A nanobody against GTP cyclohydrolase, one design at a time

The target, a GTP cyclohydrolase from Bacteroidota or possibly one domain of it: MAFIFPKTLEECFKQIDGFWHDSIKVKVKQWTEDEFSGKAHHGFGMWLRNNWQLWGGSRLSKYFNNLGIFHPDDMSGIILDSYHRYLTGKEIKLEEQINFYQEYWRNANEQNKKK

The starting binder, a nanobody (VHH) of 121 residues: QVQLVETGGGSVQAGDSLTLSCAASERIDSFLVLGWYRQVPGKEREPVAALAVRTGETNYADSVEGRFTISRDNAKNTMYLRMSSLKPEDTAVYYCAALVYDEDNLAPQYWGQGTQVTVSS

Modelled complex:
Amino acid sequence: MAFIFPKTLEECFKQIDGFWHDSIKVKVKQWTEDEFSGKAHHGFGMWLRNNWQLWGGSRLSKYFNNLGIFHPDDMSGIILDSYHRYLTGKEIKLEEQINFYQEYWRNANEQNKKK
Amino acid sequence: QVQLVETGGGSVQAGDSLTLSCAASERIDSFLVLGWYRQVPGKEREPVAALAVRTGETNYADSVEGRFTISRDNAKNTMYLRMSSLKPEDTAVYYCAALVYDEDNLAPQYWGQGTQVTVSS
């Protein structure tokens, strides 16, 4: 596989799926989504954010911006959760994930106003 | 902890070739991705080349495509960047990097200390 900068969520899956031996995928499938995302956040998630240029200016960051997601941590969170769902045969439910992060930032902003 | 050590940097003339080496403290055939990055002072570190260990597939930044080649020698535990047709714009500190499976942190990335490449016109 050419190590191409992915432009969409589906391209992210194809690239991530190419990194792991089947024995690693078997282990990952045994984790819950939260366990996978928690384990990945500082290691693999950081690699995704830096190597796929999620801090800005990339087509992938623009893909997420068009969906209403602006923070690179949220972008990598969506990628990781969605990849685990893809790997375990579950629905991605991308709109629900987007709504979760948008509500998180709305609530954080309102808490700051009240404090 | 994975340690990576770059060697082979130096000063060359435009049009010359240079090969960088990166020795790893652990078996590179167990890593996920091997990579080279570079950094010009005052700019962010940028990816140059990557190799997916499982498939052998490679990728390159547009600015180096056709001129640079990433490779590895599993027996020597070493990855390489062969740079040909060097340009003054290739002047930078070059870093090797490895994405490594770890069950606790999944896939942390490790970095070398960097080696300077200077290309004179």

The site on the target is largely helical and rich in aromatic side chains, including Phe19, Phe36, Phe44 and Trp47, along with Trp20 and Trp31 in loops. It also takes in the N-terminal stretch from Phe3 to Phe5 and polar residues such as Gln15, Lys39 and Asn51. The nanobody meets it with all three binding loops, CDR1, CDR2 and CDR3, and part of its framework. Residues are numbered sequentially along each chain, not by an antibody scheme.

Every structure here is predicted, and every change in binding is computed from those structures, not measured. Each design mutates the incumbent, the best binder so far, and is compared with it.

What happens when the binder's leucine 99, in CDR3, is changed to aspartate?

Prediction: The design ranks far lower. Leu99 rests against the target's Phe44 and Trp47, whereas with aspartate no reliable bound arrangement emerges. There are no new contacts to inspect, but a carboxylate is costly to strip of water and probably a poor fit against these rings. Leucine stays.

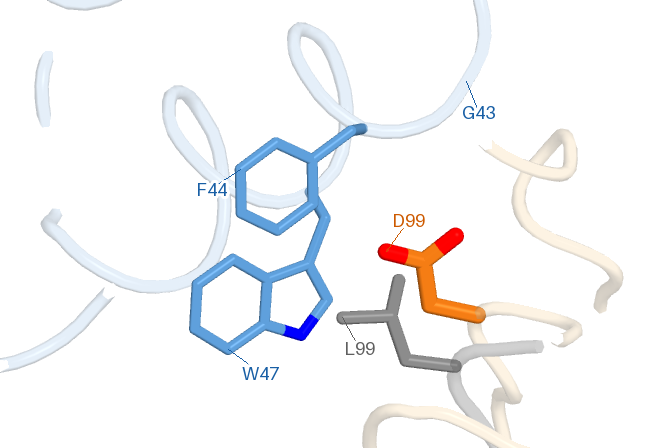
Leucine 99 to aspartate near the target's Gly43, Phe44 and Trp47, with the old side chain gray, the new one orange and target residues blue. In every panel, a dashed line is a polar contact in that particular model; only those that persist from model to model count as bonds in the text.

How does the binder fare with threonine 58 to isoleucine, in CDR2?

Prediction: It ranks about level with the incumbent. Thr58 makes a backbone-to-backbone hydrogen bond with the target's Phe3, while Ile58 lies against the target's Met1 instead. A hydrogen bond seems to be traded for a hydrophobic contact at the chain's end with no net gain, and the mutation is not kept.

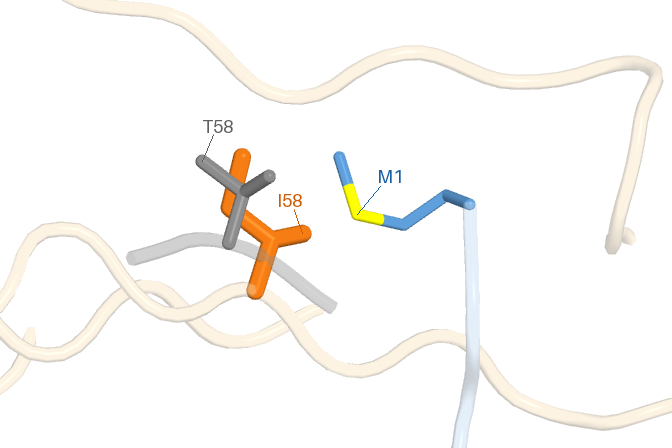
Threonine 58 to isoleucine, shown with the target's Met1.

What does asparagine 105 to aspartate do in CDR3?

Prediction: The complex is expected to be about as stable as before. Either side chain only grazes the target's Lys39, Ala40, Gly43 and Phe44, and the new negative charge forms no salt bridge with that lysine. The binder's Glu103 also loses contact with the target's Trp31, at no evident cost. The incumbent stands.

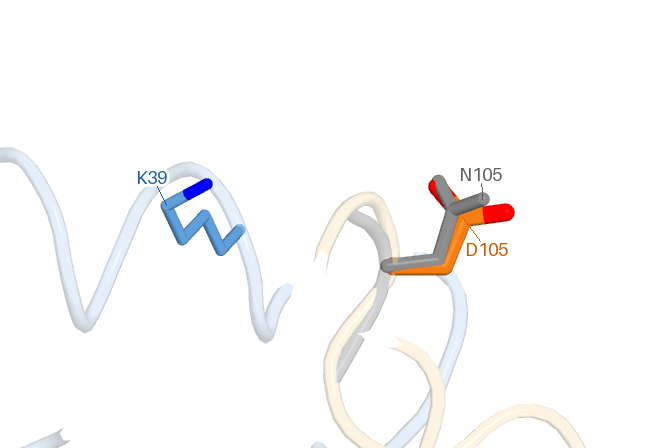
Asparagine 105 to aspartate, shown with the target's Lys39.

Next door, what comes of leucine 106 to isoleucine?

Prediction: The ranking is essentially unchanged. Leu106 sits among the target's Trp20, Trp31, Phe36, Ala40 and Phe44. Isoleucine keeps most of these neighbors but exchanges Phe36 for Lys39, while the binder's Leu32 and Ala107 lose touch with the target's Trp20. This hydrophobic pocket appears to accept either shape, and leucine is retained.

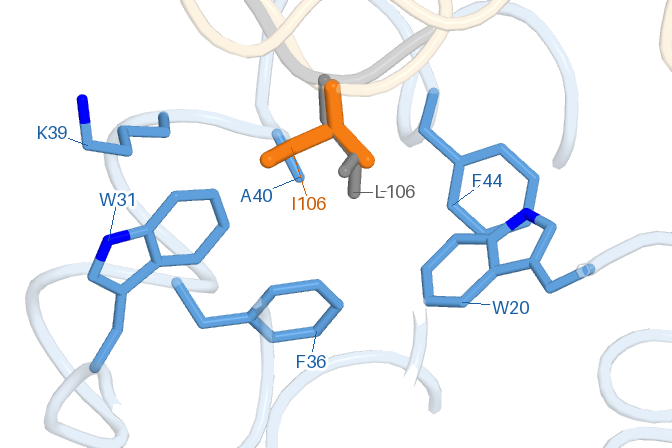
Leucine 106 to isoleucine among the target's Trp20, Trp31, Phe36, Lys39, Ala40 and Phe44.

Further along CDR3, what is the effect of glutamine 109 to asparagine?

Prediction: This is neither a better nor a poorer predicted binder. Gln109 leans on the target's Trp47, which the shorter asparagine scarcely reaches, and the binder's Ala107 comes away from the target's Trp20. These contacts seem to contribute little. Glutamine remains.

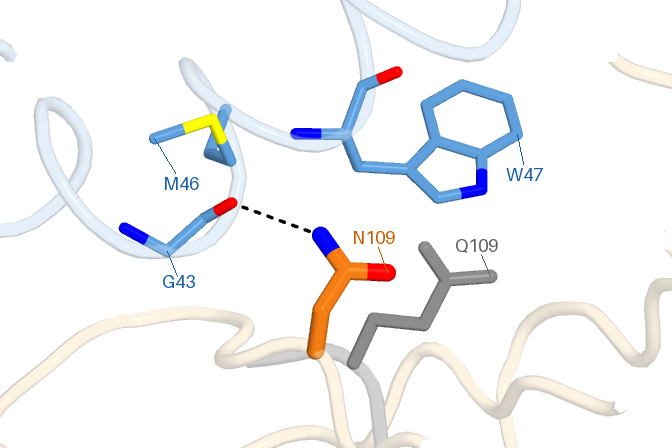
Glutamine 109 to asparagine near the target's Gly43, Met46 and Trp47.

What if CDR3 takes aspartate 102 to asparagine, asparagine 105 to glutamine and proline 108 to tyrosine together?

Prediction: The combination is predicted to stabilize the complex. Where Asn105 only skimmed the surface, Gln105 lies against the target's Gly43 and makes a backbone-to-backbone hydrogen bond with its Phe44. Position 102 has no lasting target contact before or after, and Tyr108 gives up proline's faint touch on Gly43.

Elsewhere, the binder's Arg54 settles against the target's Gly18, Asn59 gains a hydrogen bond to the target's Gln15, and Gln109 gains one to its Trp47. The binder's Glu103 and Ala107 lose their contacts with the target's Trp31 and Trp20, respectively. No single mutation can be credited, and all three pass into the new incumbent.

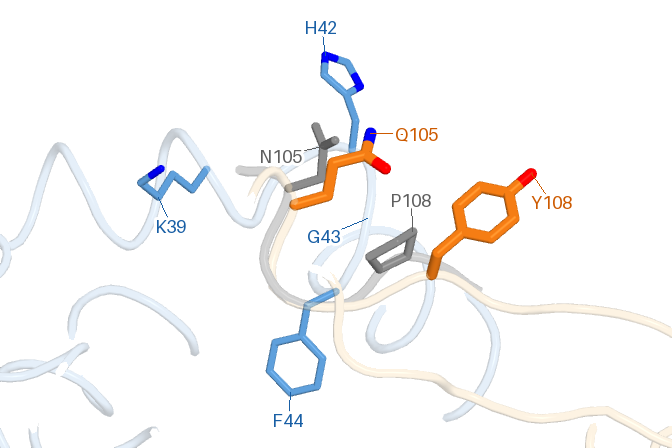
Asparagine 105 to glutamine and proline 108 to tyrosine, shown with the target's Lys39, His42, Gly43 and Phe44.

Over in CDR1, how does leucine 32 to asparagine turn out?

Prediction: It ranks higher. Leu32 simply rests on the target's Trp20, while Asn32 keeps that contact and adds a hydrogen bond to the backbone of the target's Phe19. The binder's Ala107 regains the target's Trp20 as Leu106 loses its Trp31. The likely benefit is a compact amide that satisfies a polar backbone group without giving up the ring. Asn32 is carried forward.

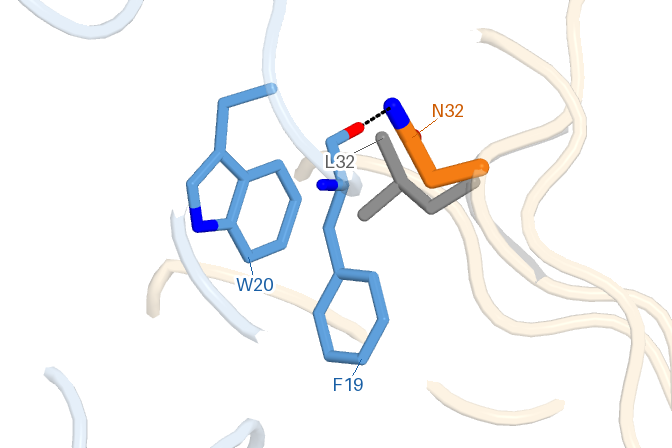
Leucine 32 to asparagine beside the target's Phe19 and Trp20.

At the same position, what follows from asparagine 32 to arginine?

Prediction: The design is a poorer predicted binder. Arg32 still touches the target's Trp20 and reaches on to His21, making both a contact and a hydrogen bond there, but the bond to the Phe19 backbone is gone. This suggests that the placement of a hydrogen bond matters, and that a long, flexible, charged side chain is no substitute for the short amide. Asn32 stays.

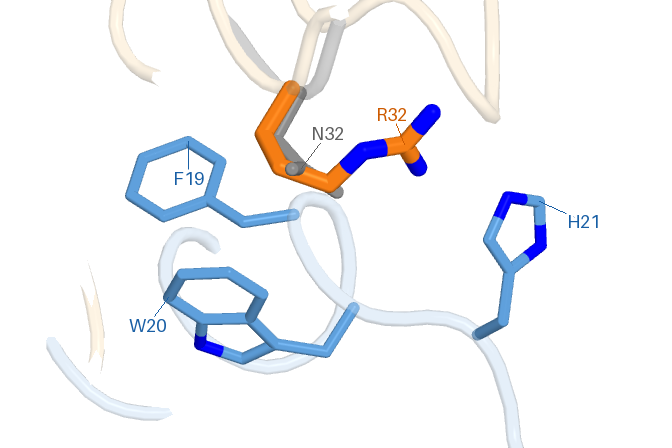
Asparagine 32 to arginine beside the target's Phe19, Trp20 and His21.

Back in CDR2, where does threonine 58 to proline leave the binder?

Prediction: The mutation is predicted to stabilize the complex. In the current incumbent Thr58 only brushes the target's Phe3, whereas proline sits against it. The binder's Tyr60 also gains contact with Phe3 and a backbone-to-backbone hydrogen bond with the target's Phe5, and Asn59 closes on the target's Gln15. Lost are the binder's Val33 contact with Trp47, its Ala107 contact with Trp20 and its Arg54 hydrogen bond to the Gly18 backbone.

Since isoleucine made no difference earlier, hydrophobicity alone is an unlikely explanation. Proline restricts the backbone and may hold this segment in a shape that suits the target's N-terminal stretch. Pro58 joins the incumbent.

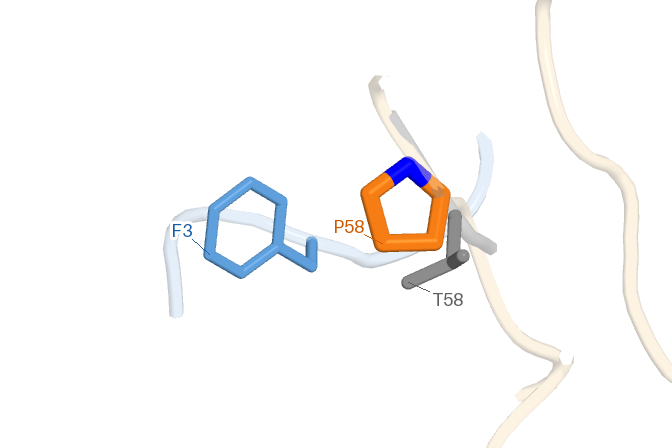
Threonine 58 to proline, shown with the target's Phe3.

What results from arginine 54 to threonine and asparagine 59 to glutamate in CDR2, with aspartate 104 to tryptophan in CDR3?

Prediction: The design ranks far lower, and its placement on the target becomes uncertain. In the incumbent, Arg54 hydrogen-bonds to the backbone of the target's Asp17 and Trp20 and touches Gly18 and His21, despite the like charge of the target's Lys25 nearby. Asn59 contacts the target's Ile4, Phe5 and Gln15 and hydrogen-bonds to that glutamine, while Asp104 hardly meets the target's Lys39. Replacing two well-connected polar residues is a plausible cause, but the bulky tryptophan cannot be ruled out. None of the mutations is kept.

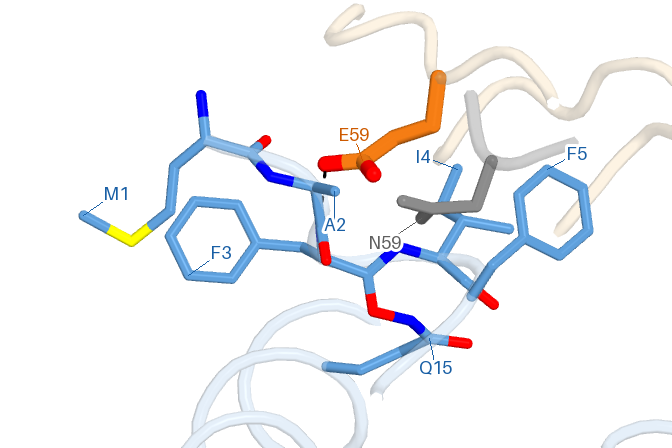
Asparagine 59 to glutamate, shown with the target's Met1 through Phe5 and Gln15.

Returning to CDR3, what about leucine 99 to isoleucine?

Prediction: The mutation is predicted to destabilize the complex greatly. Leucine's contacts with the target's Phe44 and Trp47 give way to a model with no dependable binding position. Isoleucine is just as hydrophobic, so charge cannot be the whole story at this site. Both it and aspartate fail, which suggests a need for leucine's nonpolar character and its shape, branched further from the backbone than isoleucine. Leu99 stays.

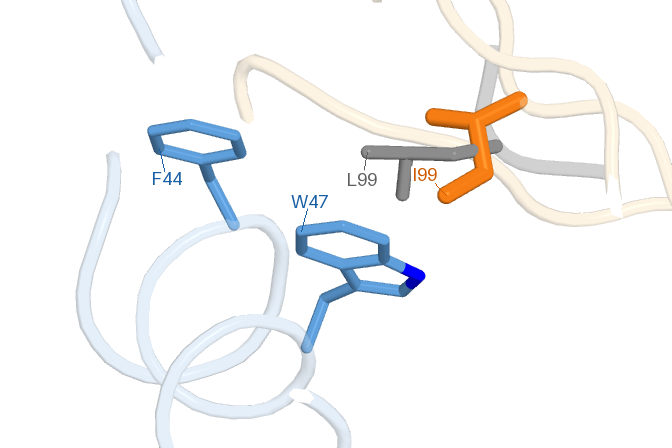
Leucine 99 to isoleucine beside the target's Phe44 and Trp47.

How does CDR2 respond to threonine 55 to asparagine?

Prediction: The design ranks lower. Thr55 fits against the target's Gly18, which Asn55 only grazes. The binder's Asn59, Tyr60 and Ala61 also lose close contact with the target's Gln15, Phe3 and Phe5, respectively, although Ala107 gains contact with the target's Trp20 and a backbone hydrogen bond with its Phe44. Glycine leaves the helix surface open, and compact threonine may fit there in a way that helps seat the loop. Threonine is retained.

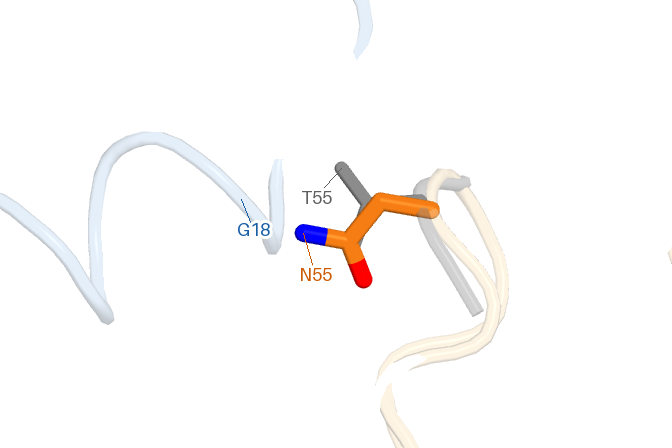
Threonine 55 to asparagine, shown with the target's Gly18.

What does asparagine 59 to leucine bring to the same loop?

Prediction: It makes a much poorer predicted binder. Leu59 still touches the target's Ile4 and Gln15 and swaps Phe5 for Phe3, but it cannot supply asparagine's hydrogen bond to Gln15. The binder's Tyr60 shifts a backbone hydrogen bond from the target's Phe3 to Ile4, and Ala52 and Glu57 lose the target's Phe19 and Phe3, respectively. The neutral amide may help align this segment, a reading that also fits the combination containing Glu59. Asn59 stays.

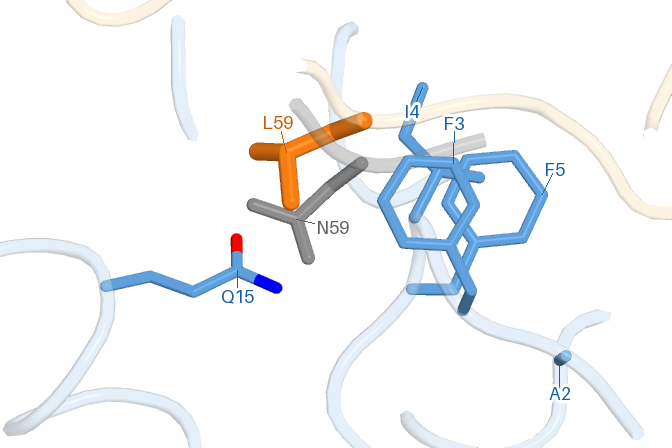
Asparagine 59 to leucine, shown with the target's Ala2 through Phe5 and Gln15.

In CDR3, what is the outcome of tyrosine 101 to isoleucine?

Prediction: The design falls far below the incumbent. Tyr101 lies against the target's Trp20 and Ile24, while Ile101 keeps Trp20 but leaves Ile24 for Phe19 and Phe44. The binder's Val33, Ala52 and Glu103 gain contacts, but Asn32, Tyr37 and Thr55 lose close contact with the target's Trp20, Asn51 and Gly18, respectively. The contacts alone do not explain so large a drop, though the reach and flat face of the ring may matter. Tyrosine remains.

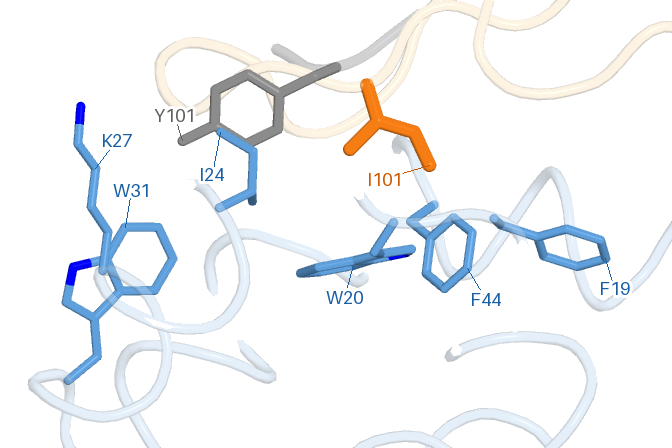
Tyrosine 101 to isoleucine among the target's Phe19, Trp20, Ile24, Lys27, Trp31 and Phe44.

What happens if glutamine 105 goes back to asparagine?

Prediction: The ranking holds about steady. Asn105 loses the close fit to the target's Gly43 but keeps the backbone-to-backbone hydrogen bond with its Phe44, and the binder's Val33 regains the target's Trp47. The bond therefore does not require glutamine, and the earlier gain from three mutations probably does not rest on this one alone. The incumbent keeps Gln105.

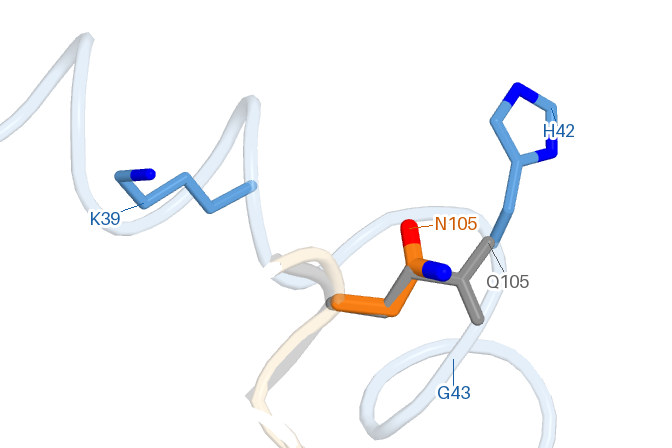
Glutamine 105 to asparagine near the target's Lys39, His42 and Gly43.

How do phenylalanine 31 to isoleucine and asparagine 32 to leucine in CDR1 combine with glutamine 105 to proline in CDR3?

Prediction: Together they are predicted to destabilize the complex. Position 31 has no persistent target contact either way, and Pro105 preserves the Gly43 contact and the Phe44 backbone bond. Leu32 touches the target's Trp20 but forfeits the hydrogen bond to its Phe19. The binder's Val33 gains Trp47 and Arg54 bonds to the Gly18 backbone, while Asn59 loosens against the target's Gln15. Given the earlier comparison of leucine and asparagine, position 32 is the likeliest cause, though the others may contribute. All three are dropped.

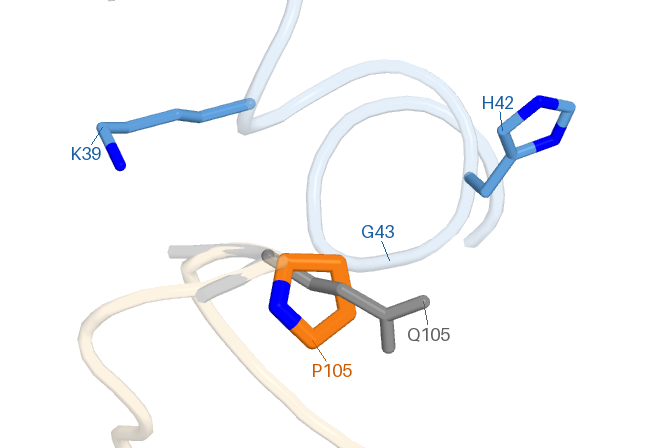
Glutamine 105 to proline near the target's Lys39, His42 and Gly43.

What about arginine 54 to methionine in CDR2, with aspartate 104 to glutamate and glutamine 109 to tyrosine in CDR3?

Prediction: This is a far poorer predicted binder. Met54 touches the target's Gly18, Trp20 and His21 and removes the like charge near Lys25, but lacks arginine's hydrogen bonds to the Asp17 and Trp20 backbone. Glu104 gains a backbone hydrogen bond to the target's Lys39, and Tyr109 lies on its Met46 and Trp47, where glutamine had little contact. The binder's Val33 and Leu99 gain contacts too, while Asn59 and Tyr60 loosen their hold on the target's Gln15, Phe3 and Phe5. Both designs lacking Arg54 rank far lower, which points to its hydrogen bonds, but neither isolates it. The incumbent is unchanged.

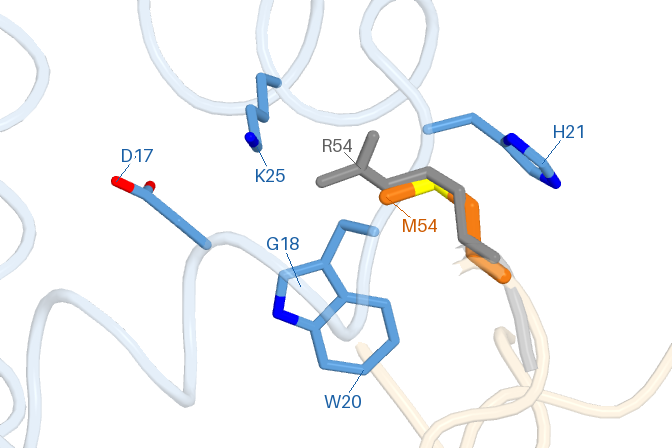
Arginine 54 to methionine among the target's Asp17, Gly18, Trp20, His21 and Lys25.

The best design overall is the one completed by threonine 58 to proline. It also carries leucine 32 to asparagine, aspartate 102 to asparagine, asparagine 105 to glutamine and proline 108 to tyrosine. It is a far better predicted binder than the starting nanobody, and its interface is modelled with confidence.

Its sequence: QVQLVETGGGSVQAGDSLTLSCAASERIDSFNVLGWYRQVPGKEREPVAALAVRTGEPNYADSVEGRFTISRDNAKNTMYLRMSSLKPEDTAVYYCAALVYNEDQLAYQYWGQGTQVTVSS

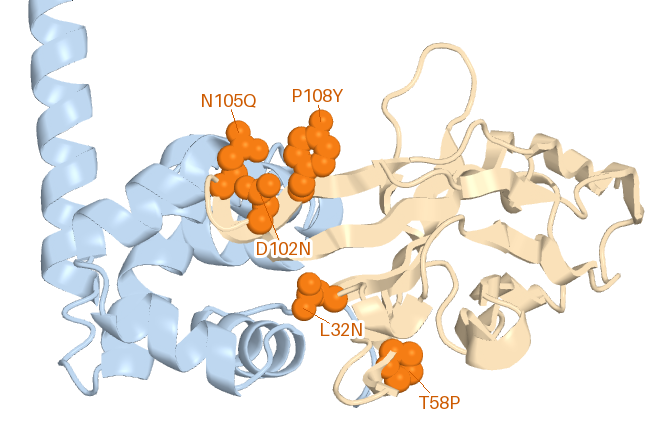
The whole final complex, with the target pale blue, the binder pale orange and the side chains that differ from the start as orange spheres.

On the target's aromatic face, the predictions favor well-fitted hydrophobic side chains from CDR3: leucine at 99 against Phe44 and Trp47, tyrosine at 101 against Trp20 and Ile24, and leucine or isoleucine at 106 in the pocket between Trp20 and Phe44. Along the target's backbone from Asp17 to Trp20, they favor asparagine at binder position 32, threonine at 55 and, less certainly, arginine at 54. At the target's N-terminal stretch they favor proline at 58 against Phe3 and asparagine at 59 bonded to Gln15, with the binder's Tyr60 pairing backbone to backbone. In the modelled framework, Tyr37 also hydrogen-bonds to the target's Asn51 and Asp62 forms a salt bridge with its Arg59.

Binder positions 105 and 109 appear tolerant of modest changes. The predictions argue against charge at 99, a long basic side chain at 32, asparagine at 55, leucine in place of the amide at 32 or 59, and the assumption that isoleucine can stand in for leucine at 99 or tyrosine at 101.